Client: My target is a chromosomal replication initiator DnaA C-terminal domain-containing protein from Sphingobacterium: MTKQQIIAKVAEVLGFSVDELLTKGRKTDVVYARYITMSILRVEGFSDNDIADVFTQWTLNNIANHCREVFDSLISYNRKFKDMYLKAAKAVEDLDDEIQNEKKSA

The starting nanobody is: QLQLQESGPGLVKPSETLSLTCTVSGGSVSNSNVLWGWIRQPPGKGLEWIGHIDHRGSTKYNPSLENRVTISVDTSKNQFSLKLSSVTAADTAVYYCARANIYLLLEGGKDFRYRGQGTLVTVSS

The predicted pose of the binder on its target:
Amino acid sequence: MTKQQIIAKVAEVLGFSVDELLTKGRKTDVVYARYITMSILRVEGFSDNDIADVFTQWTLNNIANHCREVFDSLISYNRKFKDMYLKAAKAVEDLDDEIQNEKKSA
Amino acid sequence: QLQLQESGPGLVKPSETLSLTCTVSGGSVSNSNVLWGWIRQPPGKGLEWIGHIDHRGSTKYNPSLENRVTISVDTSKNQFSLKLSSVTAADTAVYYCARANIYLLLEGGKDFRYRGQGTLVTVSS
């Protein structure tokens, strides 16, 4: 999977545009979706540099430190954030399965 | 993009130790949201979860194997490994290294869906 495929899937499932995720804004749900997107990209093996190449309005230091700290805090106690993460992460894994199954069927 | 590759001997004698290494590329074994796991599939049977390790080195093993299994991580080489001692013919299987999202993990490691290609290990005298 590419970075673009993952970002697009997370945006779709959470009800946002890709542009909303990649542009600074104060809407809480978009802010949550952004932290979720960064975390899922890391799980899928993309580096903080790879994330910074797409989230160009955030510094590498912010992505590597602040965004990780905020994710770790929210996922531990915020039920809405956790539910959003589970939905997005499951959808990304289902997309990966669909891609792998297409390769086997071809 | 994340890639997992198993390496190690394909033939092991009974009573010896099976030793495999998983090389992780395009990602880090130190990722705090990931569990690194070992799964095997004996011939004609389903997948069996062996165990997993987190970024802190904390392990969890299949109770049926736990007295023979050691999983470890080498952050300097971006690798994690499996040692299974006192092997018998019943340990002949295709062995996979795998990754799971710590927040999506189902009971008994059944959701280690992202896996390497697998390596056949035969236990034979």

How does it sit?

Consultant: The structures and binding effects here all come from evaluating modelled interfaces, not from measurement. Numbering runs sequentially along each chain, without an antibody scheme.

The nanobody lies against a mostly helical surface. In CDR1, N31 hydrogen-bonds to the backbone of target R42, N33 bonds to target S39, and V34 rests on target V43. In CDR3, R99 pairs with target E44 and bonds to the V43 backbone, while N101 bonds to target Y85. Y103 lies against target F71, I75 and Y85, and L104 against target L86, A89 and E93. Binder R113 forms a salt bridge with target D97.

Client: Could N33I with K60S strengthen binding?

Consultant: No, predicted binding falls. Isoleucine cannot make N33's hydrogen bond to target S39, while K60 in CDR2 has no stable contact to lose. The variant cannot be placed reliably, and either edit could be responsible.

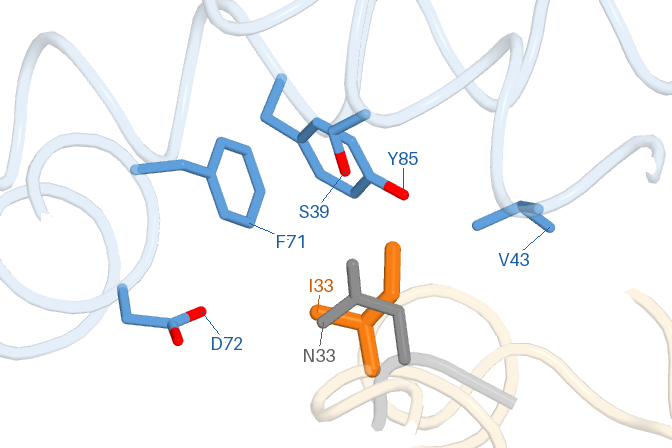
N33I near target S39, V43 and F71, with the old side chain gray, the new one orange and target residues blue. Throughout, dashed lines are the polar contacts of just the one model drawn; the text goes by what most predictions agree on, which may be fewer bonds.

Client: How do V34L and Y103F affect recognition?

Consultant: Predicted recognition is essentially the same, so the parent stays. Leucine still covers target V43, and phenylalanine keeps target I75 and Y85 while losing F71. The tyrosine hydroxyl seems dispensable in this pairing.

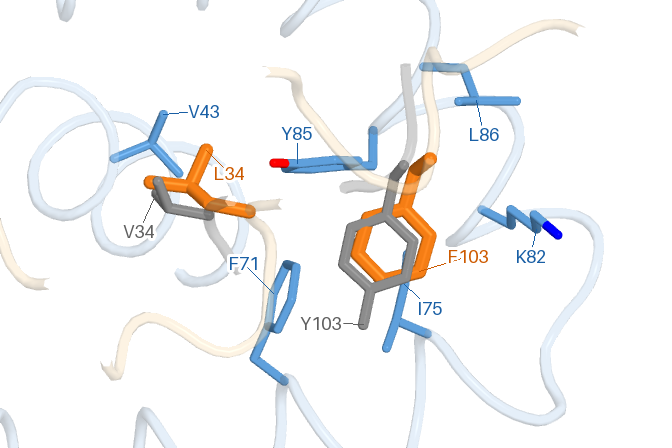
V34L and Y103F with target V43, F71, I75 and Y85.

Client: How does N31D with Y103F compare with the parent?

Consultant: It falls far short in predicted affinity, with no dependable pose. Since Y103F is tolerated beside V34L, suspicion falls on N31D. Aspartate cannot donate a side-chain hydrogen bond to the backbone of target R42.

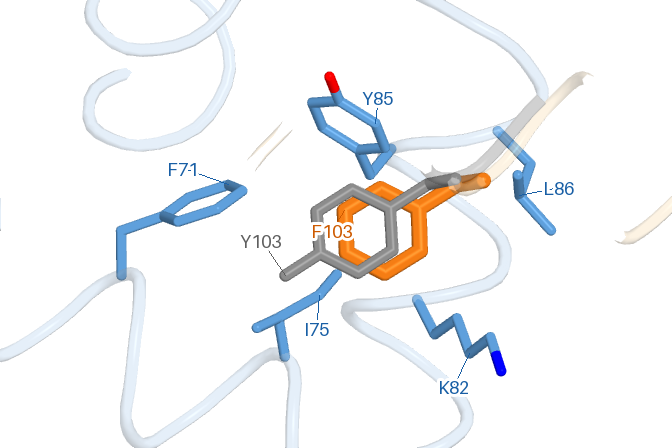
Y103F among target F71, I75 and Y85.

Client: Do Y103Q and Y114N reduce affinity?

Consultant: No, computed affinity holds about level, and neither is kept. Glutamine still reaches target I75 and Y85, and N114 hydrogen-bonds to target D96, which Y114 only grazes. That gain might offset the loss of the ring at 103.

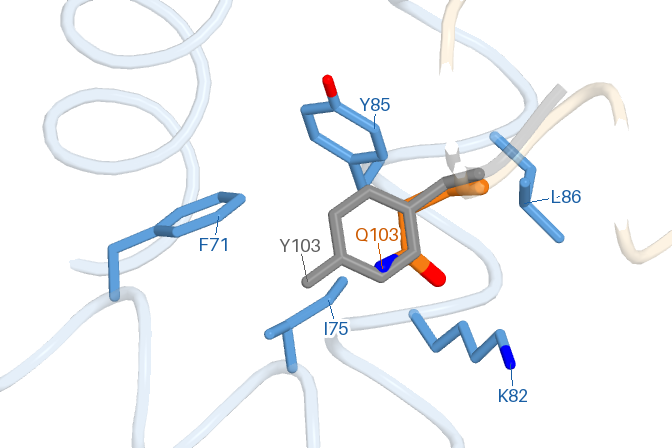
Y103Q beside target F71, I75 and Y85.

Client: Could N33M boost binding?

Consultant: No, binding is expected to stay level, so N33 remains. Methionine gives up the bond to target S39 and lies against V43 and F71, apparently an even trade of polar for hydrophobic contact.

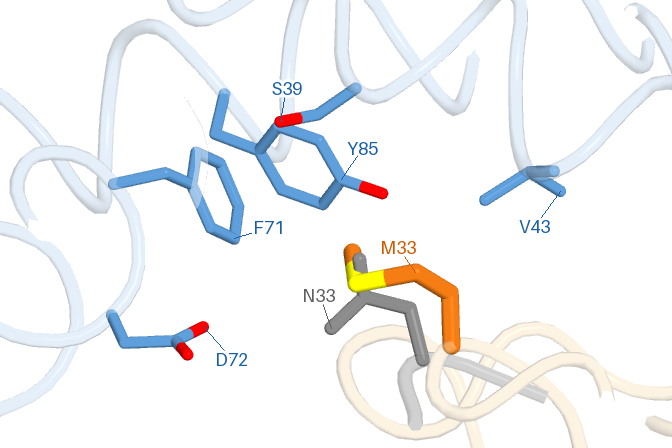
N33M with target S39, V43 and F71.

Client: What do G27A and Y103V do to recognition?

Consultant: Predicted recognition suffers badly, and no convincing pose emerges. G27 in CDR1 only brushes target G45, whereas Y103 spans target F71, I75 and Y85. Short, branched valine may not cover that patch, though this pair does not isolate it.

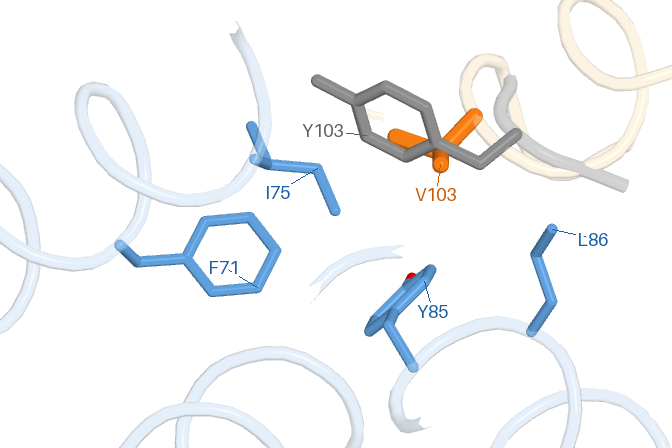
Y103V near target F71, I75 and Y85.

Client: How does V34L with K110R measure up?

Consultant: It outperforms the parent in predicted affinity and replaces it. L34 stays on target V43, and R110 in CDR3 forms salt bridges with target E93 and D94, where lysine has no lasting contact. Binder N33 gains target F71 and a bond to Y85, and binder Y114 bonds to target D96. Losses include N31's backbone bond and Y103's contact with target F71. With so much shifting, no single edit or contact earns the credit.

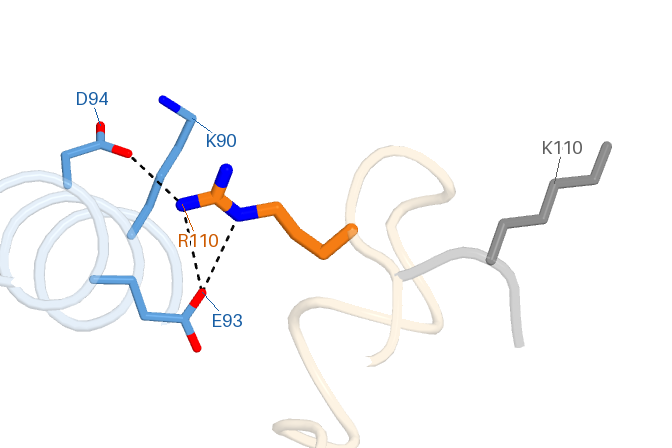
K110R with target K90, E93 and D94, the old binder laid onto the new pose.

Client: Do L104Q and R113H lower affinity?

Consultant: Yes, predicted affinity drops sharply, leaving no reliable pose. Glutamine puts a polar amide where leucine nestles among target L86, A89, K90 and E93. Histidine, shorter and mostly neutral, is unlikely to keep R113's salt bridges to target E93 and D97. Both could hurt.

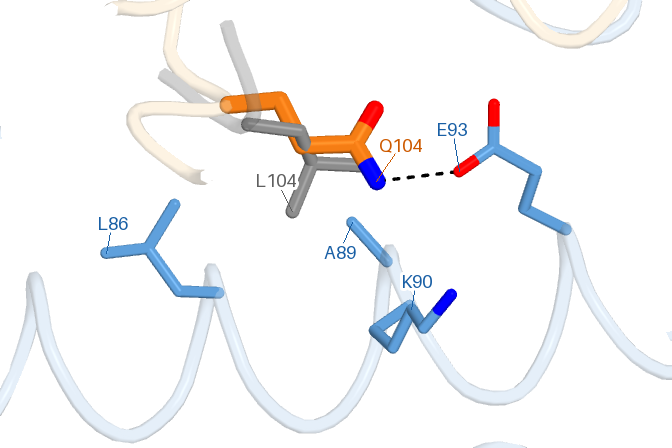
L104Q among target L86, A89, K90 and E93.

Client: Could Y103P improve binding?

Consultant: No, it greatly weakens predicted binding, and the placement is uncertain. Proline removes the aromatic ring lying on target I75 and Y85, and its constrained backbone may distort CDR3.

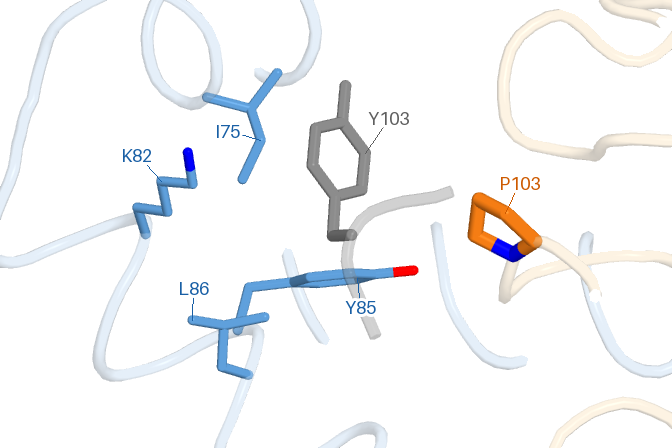
Y103P near target I75 and Y85, the variant laid onto the parent's pose.

Client: What is the effect of Y103M with R113D on recognition?

Consultant: Modelled recognition suffers severely, and the binder finds no definite position. Methionine replaces the flat ring resting on target I75 and Y85 with a flexible chain. Aspartate reverses the charge that pairs R113 with target E93 and D97, so repulsion is plausible, though either edit could contribute.

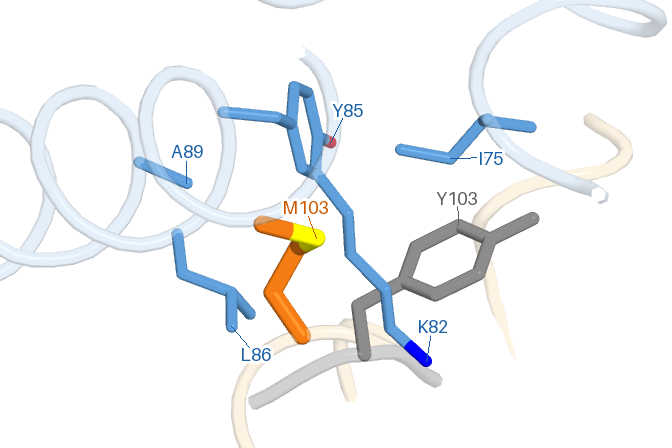
Y103M near target I75, K82 and Y85, the variant laid onto the parent's pose.

Client: Where does N31F stand against the parent?

Consultant: Far below it in predicted affinity, with no trustworthy pose. N31 only skims target R42 and V43 in this parent, so lost contacts explain little. A bulky ring may crowd that edge or reshape CDR1.

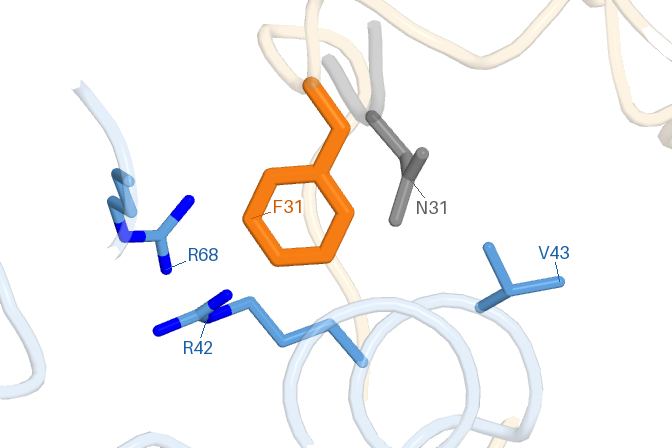
N31F beside target R42, V43 and R68.

Client: Do N31D and N101D reduce affinity?

Consultant: Yes, computed affinity falls steeply, and the pose is unsettled. N31 lies lightly against target R42 and V43, and N101 bonds to target Y85. Added negative charge may suit this acid-rich site poorly, but the two effects cannot be separated.

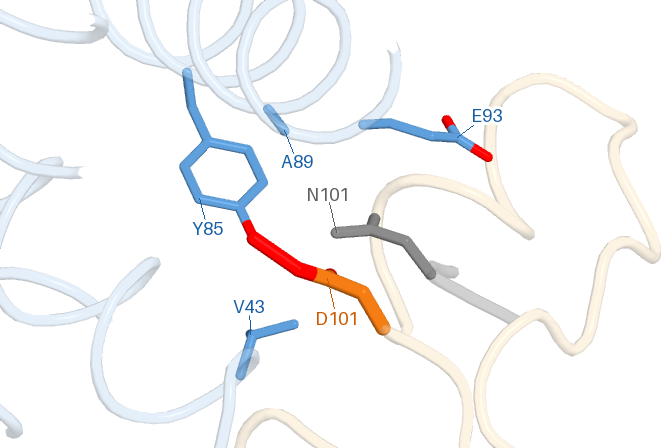
N101D with target V43, Y85, A89 and E93.

Client: Could L104Y boost binding?

Consultant: No, expected binding is much weaker. Tyrosine keeps target L86, A89 and E93, even hydrogen-bonding to E93, but loses K90. Binder R110 also loses its salt bridges. The larger side chain may fit less well and disturb the loop, whatever bond it adds.

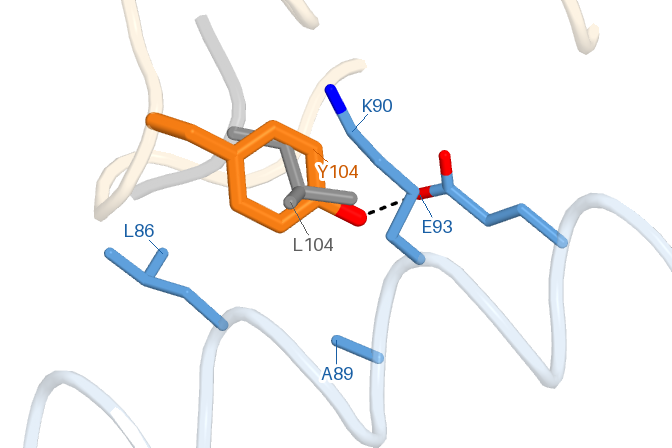
L104Y against target L86, A89, K90 and E93.

Client: How do R99M and L104I affect recognition?

Consultant: Predicted recognition is far poorer, with no clear pose. Methionine cannot reproduce R99's salt bridge to target E44 or its bond to the V43 backbone. Isoleucine stays hydrophobic but branches differently from the leucine resting on target L86 and A89, so it may contribute too.

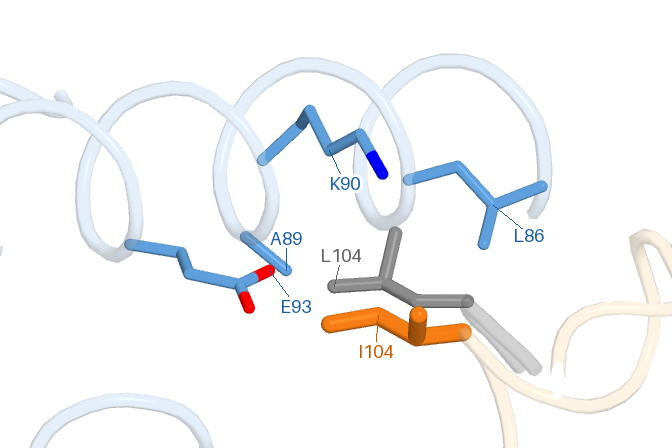
L104I near target L86, A89, K90 and E93.

Client: How does R110G compare?

Consultant: It beats the parent in predicted affinity and takes its place. The salt bridges to target E93 and D94 disappear and glycine makes no regular contact, so contacts do not explain the gain. Glycine may let CDR3 settle more comfortably.

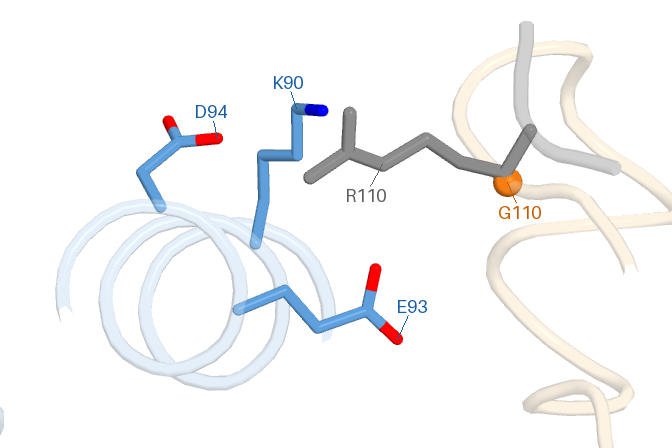
R110G with target K90, E93 and D94.

Client: Do G27A and E107D lower affinity?

Consultant: No, they raise predicted affinity, and both edits carry forward. A27 brushes target V43 as well as G45, and the shorter D107 stays against target L86. Binder R113 loses some contact with target E93. These changes give no clear reason for the gain, and neither edit is isolated.

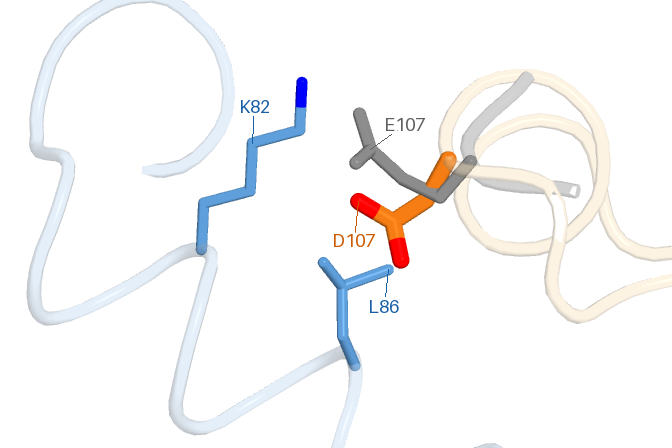
E107D beside target K82 and L86.

Client: Could A27I with L104P strengthen binding?

Consultant: No, the predicted loss is large, and no firm pose emerges. Proline lacks leucine's reach toward target L86, A89, K90 and E93 and may bend the loop. Isoleucine could also crowd target V43 and G45, which alanine only grazes.

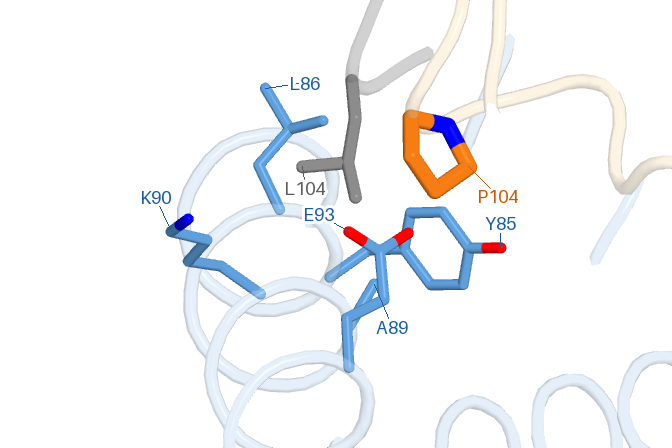
L104P among target L86, A89, K90 and E93.

Client: What do Y103M and G109A do to recognition?

Consultant: Modelled recognition suffers greatly. Methionine keeps target I75 and Y85 and adds K82, while A109, like glycine, scarcely meets target K90. Binder N33, however, loses its bond to target Y85. That loss or a stiffer loop might matter, but the cause is unresolved.

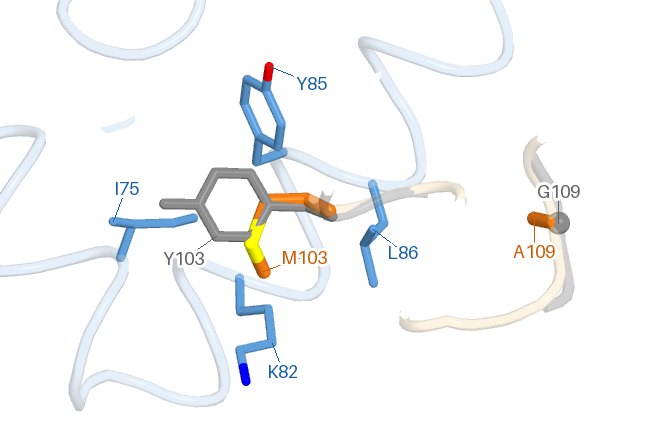
Y103M and G109A with target I75, K82 and Y85.

Client: How does N33I alone compare with this parent?

Consultant: It falls far short in predicted affinity. Isoleucine still touches target V43 and F71 but forfeits hydrogen bonds to S39 and Y85. Binder R113 also loses target D94, and binder Y114 loses target E93. Since methionine is tolerated in the starting design, branching may matter alongside the lost bonds.

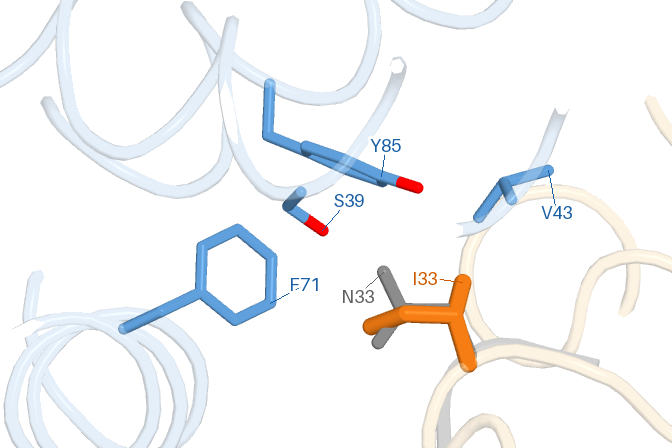
N33I with target S39, V43, F71 and Y85.

Client: Which design comes out best overall?

Consultant: The one carrying G27A, V34L, E107D and K110G, which has a confidently modelled interface and is predicted to bind far better than the start: QLQLQESGPGLVKPSETLSLTCTVSGASVSNSNLLWGWIRQPPGKGLEWIGHIDHRGSTKYNPSLENRVTISVDTSKNQFSLKLSSVTAADTAVYYCARANIYLLLDGGGDFRYRGQGTLVTVSS

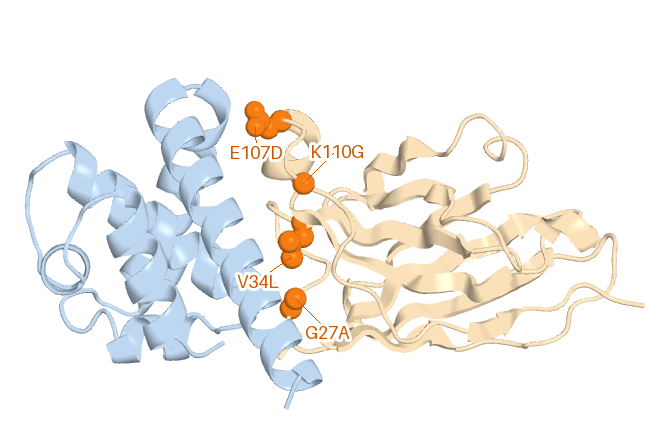
The final complex, with the target pale blue, the binder pale orange and side chains that differ from the start as orange spheres.

Client: What does this target want from a binder?

Consultant: The predictions favor hydrophobic packing bordered by polar contacts. Binder L104 fits against target L86 and A89, L34 covers target V43, and Y103 lies on target I75 and Y85, with phenylalanine or glutamine tolerated there in some pairings. Binder N33 and N101 hydrogen-bond to target Y85, with N33 also reaching target S39. Binder R99 meets target E44, and R113 meets target E93, D94 and D97, although neither arginine is edited alone. At binder position 110, glycine is preferred over another salt-bridging arginine.

They argue against isoleucine at binder position 33, phenylalanine and probably aspartate at 31, proline at 103 and tyrosine at 104. Every other variant replacing L104, or placing valine or methionine at 103, also fares badly, though companion edits may share the blame.